Q: What are the two sequences?

A: The target is a HAD family phosphatase from an unclassified bacterium: MRQSDISVIFDMDGTIFDTERLVLDCWEQVGERHGIPGIREVFMQCIGTNNVRTQEIVYEHYGNDFPYEKFRGESSVLFHEIAGTQGIPVKPGAAELLKYLSEEKVPLGLASSTRLAVVTQELQEAGLYDYFHVVVGGDLLKNSKPAPDIYMMTCRRMGALPENTYAVEDSYNGIRSAHSACLRPIMVPDLMPATEEMRNLSVAVFEDLFQVKEYFETILG

The starting design is a 93-residue minibinder: LTIGVVDLDEAGLTAYEAILEELEAAGADVDLPDDAPIPVDADGKIITFEPSKLGGKSYLFAFTYDPDEEDEAEEAIMSLTKEDLEALVEAAQ

The two are predicted to dock like this:
Amino acid sequence: MRQSDISVIFDMDGTIFDTERLVLDCWEQVGERHGIPGIREVFMQCIGTNNVRTQEIVYEHYGNDFPYEKFRGESSVLFHEIAGTQGIPVKPGAAELLKYLSEEKVPLGLASSTRLAVVTQELQEAGLYDYFHVVVGGDLLKNSKPAPDIYMMTCRRMGALPENTYAVEDSYNGIRSAHSACLRPIMVPDLMPATEEMRNLSVAVFEDLFQVKEYFETILG
Amino acid sequence: LTIGVVDLDEAGLTAYEAILEELEAAGADVDLPDDAPIPVDADGKIITFEPSKLGGKSYLFAFTYDPDEEDEAEEAIMSLTKEDLEALVEAAQ
Repeated sequence: MRQSDISVIFDMDGTIFDTERLVLDCWEQVGERHGIPGIREVFMQCIGTNNVRTQEIVYEHYGNDFPYEKFRGESSVLFHEIAGTQGIPVKPGAAELLKYLSEEKVPLGLASSTRLAVVTQELQEAGLYDYFHVVVGGDLLKNSKPAPDIYMMTCRRMGALPENTYAVEDSYNGIRSAHSACLRPIMVPDLMPATEEMRNLSVAVFEDLFQVKEYFETILG
Repeated sequence: LTIGVVDLDEAGLTAYEAILEELEAAGADVDLPDDAPIPVDADGKIITFEPSKLGGKSYLFAFTYDPDEEDEAEEAIMSLTKEDLEALVEAAQ
């Protein structure tokens, strides 16, 4: 059963959960509440920037008298209200992929830069926690992605060989981390597109998790 | 390095609930910002967690260590295998 001896490790934010889309939805709702046009276009320019640069972009579009801290605060309150009552949206295909792999007896791990308490809360609320044999959060190790540490540790806890273990990731640093740990990275870009580097480091790049499921159906079928 | 084990099924707790209870019992700040450092208990020791499913049962491991020993503790934690965790569960019973 060497073909069936594979394992899969998932990243969380941007891979399992549609975290950035929820942030965008909250920005749009607060923007509509206050009659602020063009929020989506502004948000897309802010992806991958820190708070200082985000604020500068917002001021460039709306003027220096824009109530940025009020807007950000209202958006954060709405985000936590939605997350606390409905959970963070699960990425399309995530539940289907996890269910399929679990039914095929594929060991599943999760390796996230997010603090463990948050990871466990979000997975439990989404009904996805029980799929994972091993869950490693960001507060367990000092060396974050792109360092290989989190993937190496997760593999070890699973009793998995790195060369037989896939990593499903949305981020550049996540793919670098998994590749450096000698895993088989699969990229599913979230809001930022795959680069030539990402294609070179990954065994595959797919548009969504349904395509990842199809890929594993071929391997395991 | 001190390693505690919580049997989540016996306790009737989710991993998240058990983490919060352990942090509160240790006197650590539960409501830290997203960018806050790793939790520190009332004695100044670092406390981190790892949930694990072993033999069809759910456990939470708690790792407590002195900040002065962080590099050694992290190396020891990273080196643990599935079999090591199983042995820790057995010893805790």

All structures and outcomes here are computed, with each effect judged by comparing predicted interfaces, not by measurement.

Q: Where does the binder sit?

A: Its first helix lies against the target's Leu116, Ala117, Thr120 and Tyr129. Its second strand runs beside target His133 and Val135. Its second and third helices reach target Leu140, Lys142, Arg156 and Arg157.

Q: What does E50M do?

A: This candidate ranks far lower than the start. Binder Glu50, in the second strand, packs against target Arg157 and forms a salt bridge with it. With methionine, the model cannot place the binder reliably. Methionine offers length but no negative charge, which suggests the charge pairing matters.

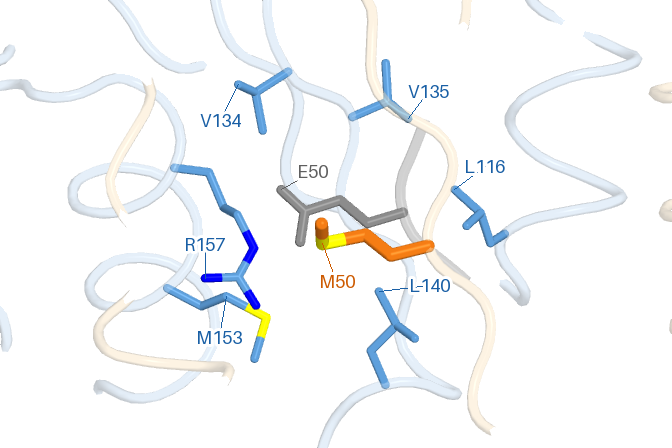
E50M near target Leu140, Met153 and Arg157, with the old side chain gray, the new one orange and target residues blue. The close-ups each come from a single predicted structure, whose polar contacts are dashed; the text counts only contacts that most of the models share.

Q: What about S52V/E70A/V89A?

A: The calculation strongly disfavors it, and finds no dependable binding position. In the start, binder Ser52 grazes target His133, Glu70 in the second helix rests against target Lys142, and Val89 has no lasting target contact. Removing an acid beside a lysine could hurt, but the substitutions cannot be judged separately.

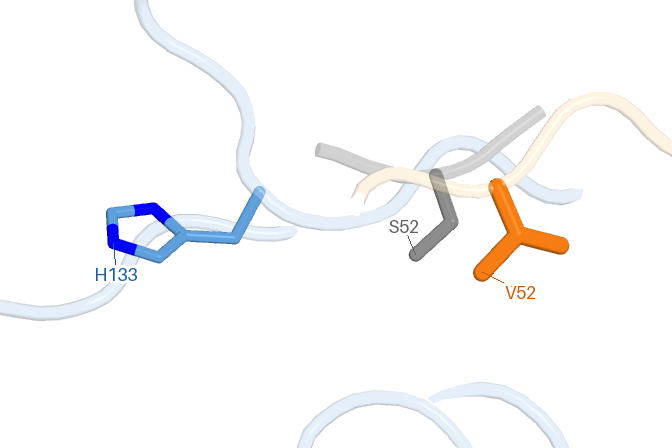
S52V beside target His133.

Q: And I38A/P51A/E74D?

A: Predicted binding is much weaker, with the placement again uncertain. Binder Ile38, in a loop, originally skims target Asp139, while Pro51 in the second strand packs against target Leu116 and Tyr129. Glu74, in the second helix, leans on target Lys142, which a shorter aspartate might struggle to reach. Any of these changes could be responsible.

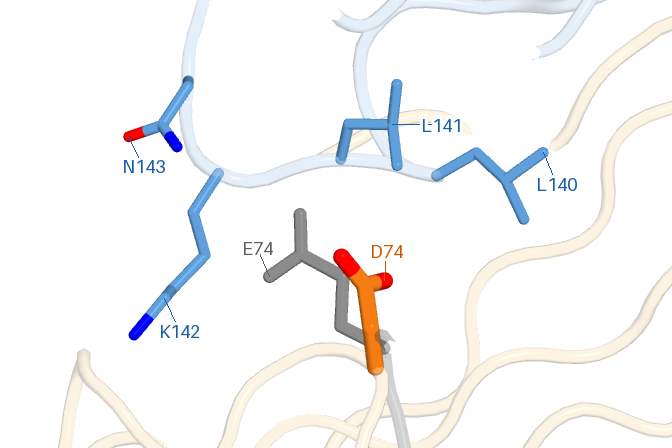
E74D, overlaid on the earlier design's pose, near target Leu140, Leu141 and Lys142.

Q: How does I38P fare alone?

A: It ranks far worse, so the start remains the current lead. The modelled complex is unreliable, and the faint contact between binder Ile38 and target Asp139 hardly explains that. Proline may restrict the loop in a way this sequence accommodates poorly.

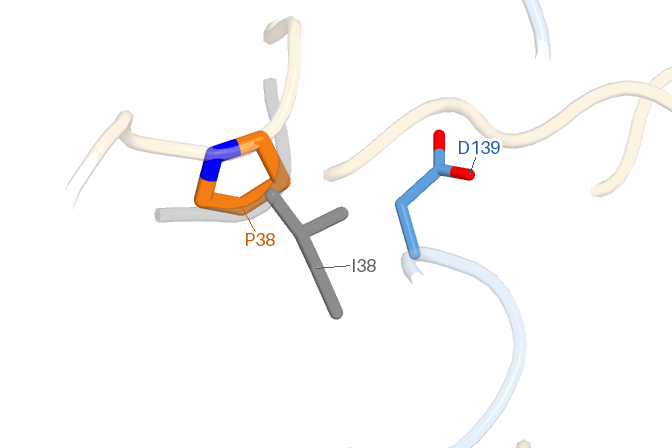
I38P, overlaid on the earlier design's pose, beside target Asp139.

Q: What happens with A15P/T48V/S52A?

A: It ranks higher and becomes the current lead. In the binder's first helix, Pro15 keeps alanine's contacts with target Thr120 and Tyr129, and neighboring Tyr16 gains a backbone hydrogen bond to target Gln124. In the second strand, Val48 packs against target Asp139 and Leu140, which threonine only brushed, while Ala52 gives up serine's faint touch on target His133. Exchanging a hydroxyl for a methyl plausibly suits the greasy Leu140, though the gain belongs to the whole set.

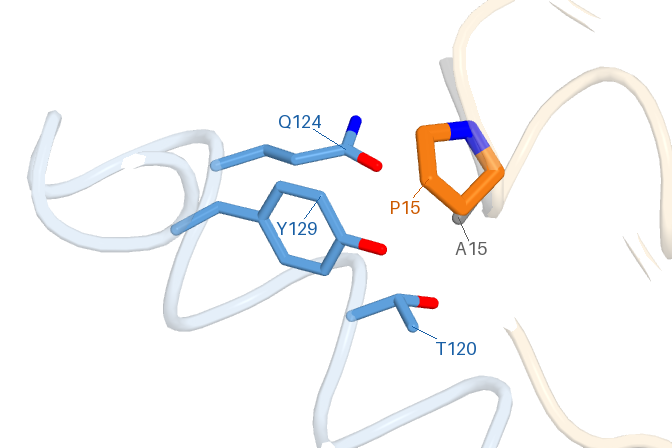
A15P with target Thr120, Gln124 and Tyr129.

Q: What does P51A do by itself?

A: By the model, this candidate is more likely to bind, and it takes over as the current lead. Binder Pro51 packs against target Leu116, whereas Ala51 packs against target Tyr129 and makes a backbone-to-backbone hydrogen bond with target Val135. Proline lacks the amide hydrogen that strands use for pairing, so restoring it probably helps. Elsewhere, binder Asp34 bonds to the backbone of target Arg115, and binder Met78 and Lys82 pick up target Met153 and Gly159, respectively. The earlier drop with I38A/P51A/E74D may reflect its companions or the different background.

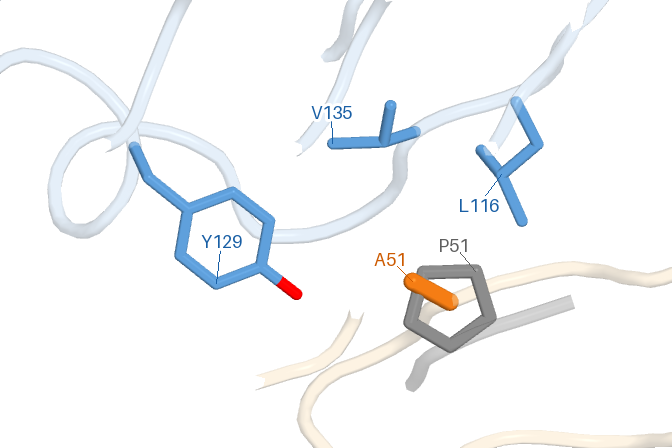
P51A among target Leu116, Tyr129 and Val135.

Q: And T81E?

A: It ranks about the same, and is not kept. Binder Thr81, in the loop after the second helix, already rests on target Arg156, and glutamate adds a salt bridge. However, the hydrogen bonds from binder Thr14 to target Gln124 and from binder Asp34 to target Arg115 disappear, perhaps cancelling the benefit.

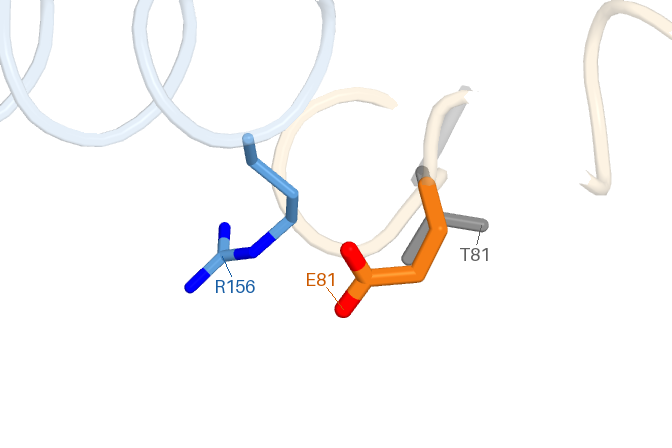
T81E next to target Arg156.

Q: How does L32F/F49I/K53Q compare?

A: It ranks far below the current lead. Binder Phe32, in a loop, and Ile49, in the second strand, pack against target Ala117 and Leu116, respectively, where their predecessors made only glancing contact. Gln53 retains lysine's hydrogen bonds to the backbones of target Asp130 and His133 and adds one to Phe132, but stops packing on Asp130. Meanwhile, binder Glu50 and Phe63 both lose target Leu140. The local gains may come at the expense of the wider fit, with no single substitution clearly at fault.

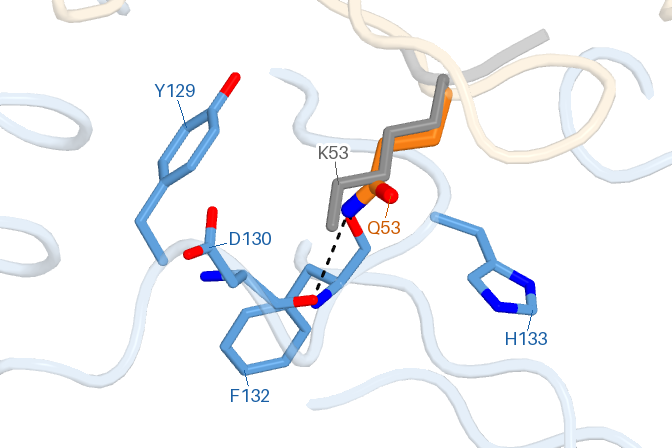
K53Q with target Asp130, Phe132 and His133.

Q: What about E50Q/A51D/I77V?

A: The calculation disfavors it heavily. Binder Gln50 still hydrogen-bonds to target Arg157, but the salt bridge is gone. Asp51 makes hydrogen bonds to target Tyr129 and the Val135 backbone, replacing alanine's backbone pairing. Val77, in the second helix, keeps its backbone bond to Arg157 and packs on target Leu140, which binder Phe63 loses. Neutralizing position 50 is a plausible cause, echoing E50M, as is placing a charge at 51 near nonpolar target residues.

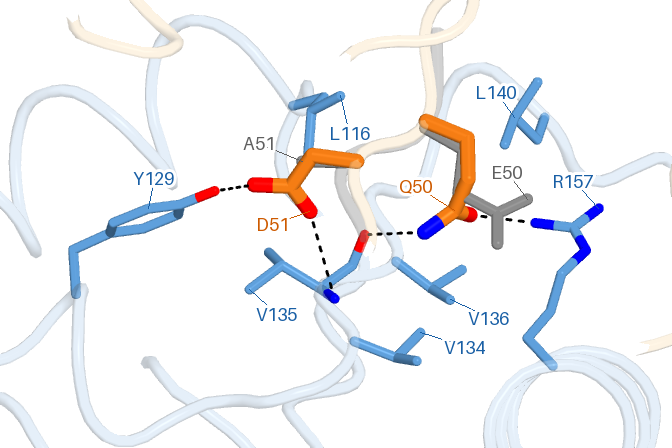
E50Q and A51D near target Tyr129, Val135 and Arg157.

Q: And V30T/I38P/L85E?

A: Predicted binding is stronger, making this the current lead. Binder Leu85, in the third helix, only packs against target Arg157, while Glu85 both packs and forms a salt bridge. In the binder's loops, position 30 has no persistent target contact either way, and Pro38 just skims target Asp139. Binder Pro15 gains target Gln124 and binder Leu80 packs on Arg157, although several contacts fade, including binder Val48's with Asp139. The added acid is the likeliest explanation, but it is not isolated. I38P, so costly alone in the start, is tolerated in this setting.

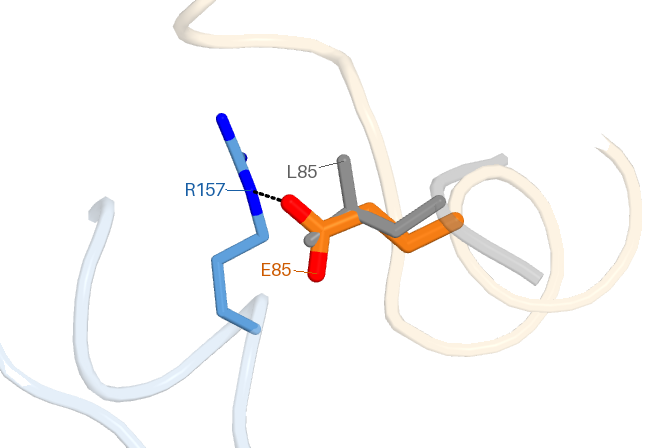
L85E beside target Arg157.

Q: What does V48Y/S79Q/K82L do?

A: It ranks much lower. Binder Tyr48 extends beyond valine's contact with target Leu140 to Asp139 and Met153. In the third helix, Leu82 keeps lysine's packing on target Met158 and Gly159 and adds a backbone bond with target Arg156, which position 79 only grazes before and after. Yet binder Phe63 loses Leu140, and binder Glu74 stops packing on target Leu141 and Lys142. The bulky tyrosine may crowd out its neighbors, though the other substitutions could contribute.

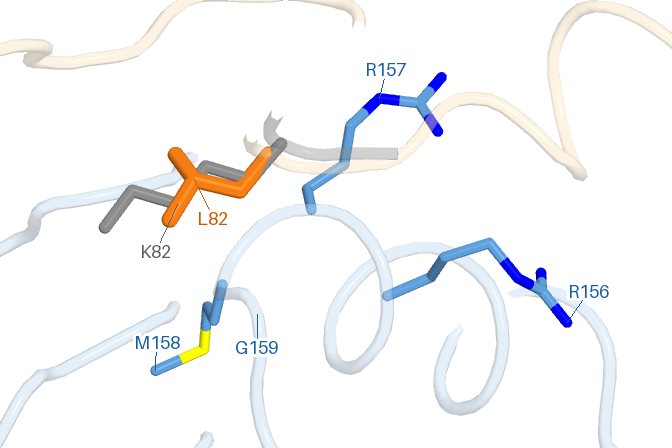
K82L with target Arg156, Met158 and Gly159.

Q: How about P38D/I77T/L80F?

A: The model finds it far less likely to bind and gives no trustworthy pose. In the current lead, binder Ile77 packs on target Leu140, binder Leu80 packs on target Arg157, and both bond to that arginine through their backbones. Threonine is smaller and more polar, phenylalanine is bulkier, and binder Asp38 could bring a like charge near target Asp139. Which matters most is unresolved.

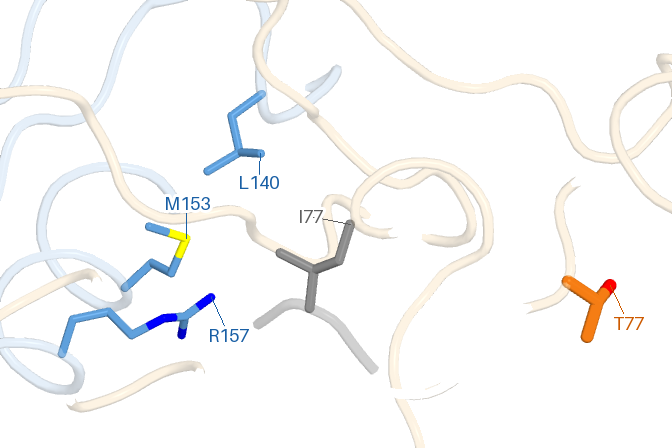
I77T, overlaid on the earlier design's pose, near target Leu140, Met153 and Arg157.

Q: What happens with E50D?

A: It ranks worse. Binder Asp50 keeps the salt bridge with target Arg157, but packs on target Leu140 instead of along the arginine. Binder Glu74 also ends up close to the like-charged target Asp149. Together with the methionine and glutamine candidates, this suggests position 50 needs both glutamate's charge and its reach.

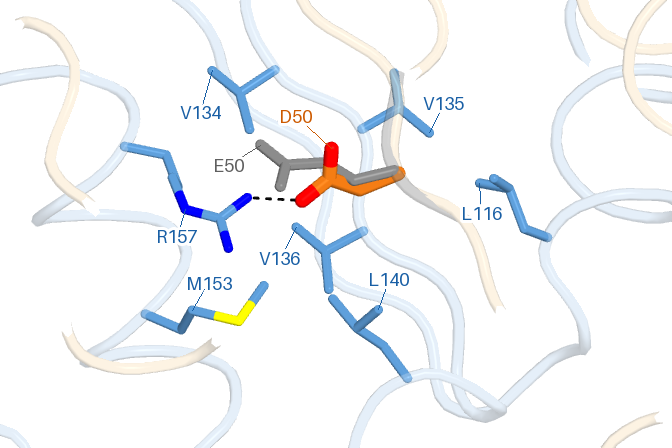
E50D with target Val135, Leu140 and Arg157.

Q: And P15V/I77L/K82L?

A: Predicted binding is far weaker, and the binder's position becomes uncertain. The substitutions affect both ends of the site: binder Pro15 against target Thr120, Gln124 and Tyr129, then binder Ile77 on target Leu140 and binder Lys82 on target Met158 and Gly159. Altered shape at 15 or 77, or the lost charge at 82, could each spoil the fit.

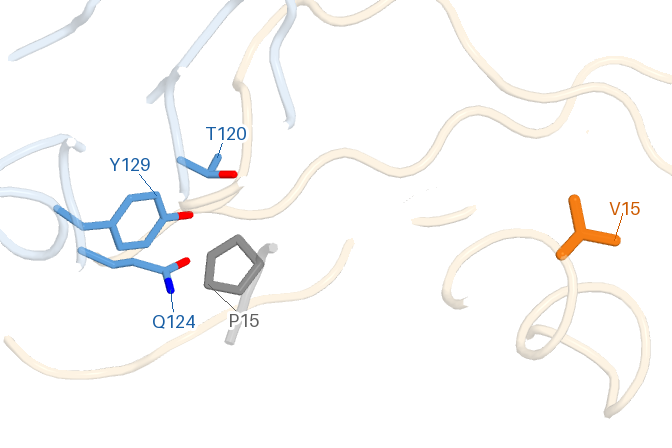
P15V, overlaid on the earlier design's pose, near target Thr120, Gln124 and Tyr129.

Q: What about K53Y?

A: The ranking is essentially unchanged, and the current lead stays. Binder Tyr53 gives up lysine's hydrogen bond and packing with target Asp130, and packs on target His133 instead. The backbone bond with His133 survives, as it does with glutamine, so this position seems to allow some side-chain variety.

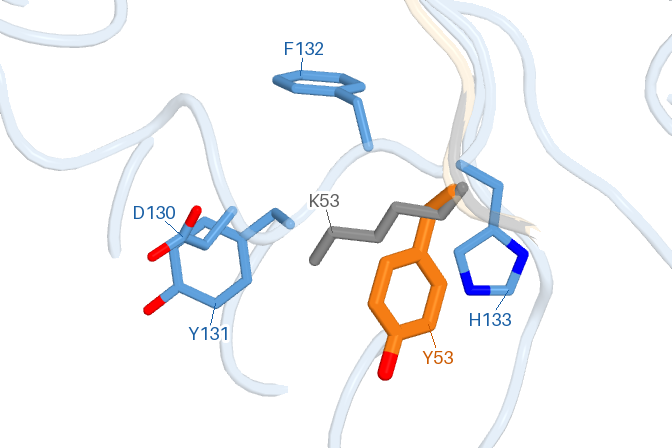
K53Y beside target Asp130 and His133.

Q: How does F49I fare alone?

A: It is strongly disfavored by the calculation. Binder Phe49 only brushes target Leu116 and Leu140, while Ile49 packs on Leu116. Other contacts shift: binder Ile19 gains target Thr120, for example, but binder Thr14, Phe63 and Glu74 lose packing on target Gln124, Leu140 and Leu141, respectively. The ring may support the binder's own shape, holding other residues in place. This substitution could also account for the drop with L32F/F49I/K53Q.

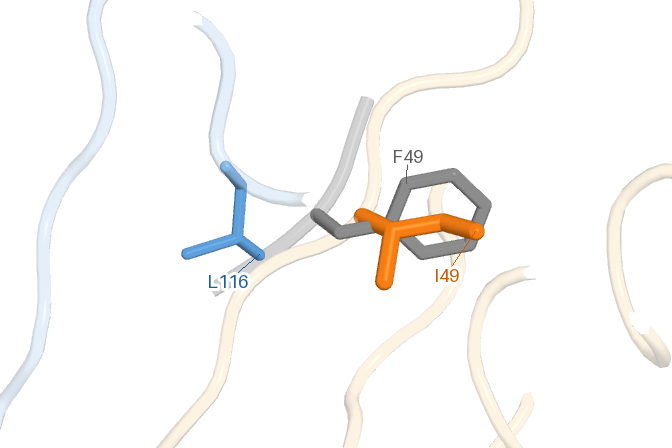
F49I next to target Leu116.

Q: Which design is best overall?

A: The one carrying A15P/V30T/I38P/T48V/P51A/S52A/L85E, which ranks far higher than the start and has a confidently predicted interface: LTIGVVDLDEAGLTPYEAILEELEAAGADTDLPDDAPPPVDADGKIIVFEAAKLGGKSYLFAFTYDPDEEDEAEEAIMSLTKEDEEALVEAAQ

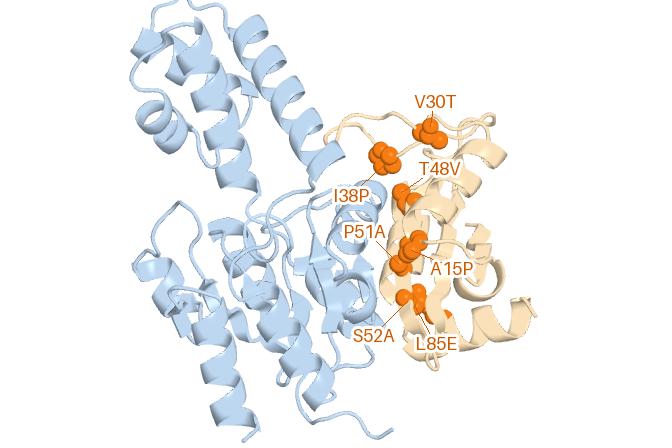
The whole final complex, with the target pale blue, the binder pale orange and side chains that differ from the start as orange spheres.

Q: What does this target want from a binder?

A: The predictions favor acidic side chains around target Arg157, most clearly glutamate at binder position 50 and probably also at 85, with backbone bonds from binder residues 77 and 80. Along the target's strand edge, they favor a small residue with a free backbone amide at binder 51 to pair with target Val135, while binder 53 pairs with target His133 and accepts lysine or tyrosine.

Nonpolar packing completes the best-ranked interface. Binder Val48, Phe63 and Ile77 cover target Leu140, and binder Met78 meets target Leu141, Met152 and Met153. Binder Pro15, Tyr16 and Ile19 lie along the target helix from Leu116 to Gln124, and binder Asp71 and Glu74 engage target Lys142.

The predictions argue against neutralizing or shortening binder Glu50, returning to proline at 51, or trading Phe49 for isoleucine. They also caution against gaining a local contact at the cost of others, since several low-ranking candidates pull binder Phe63 away from target Leu140.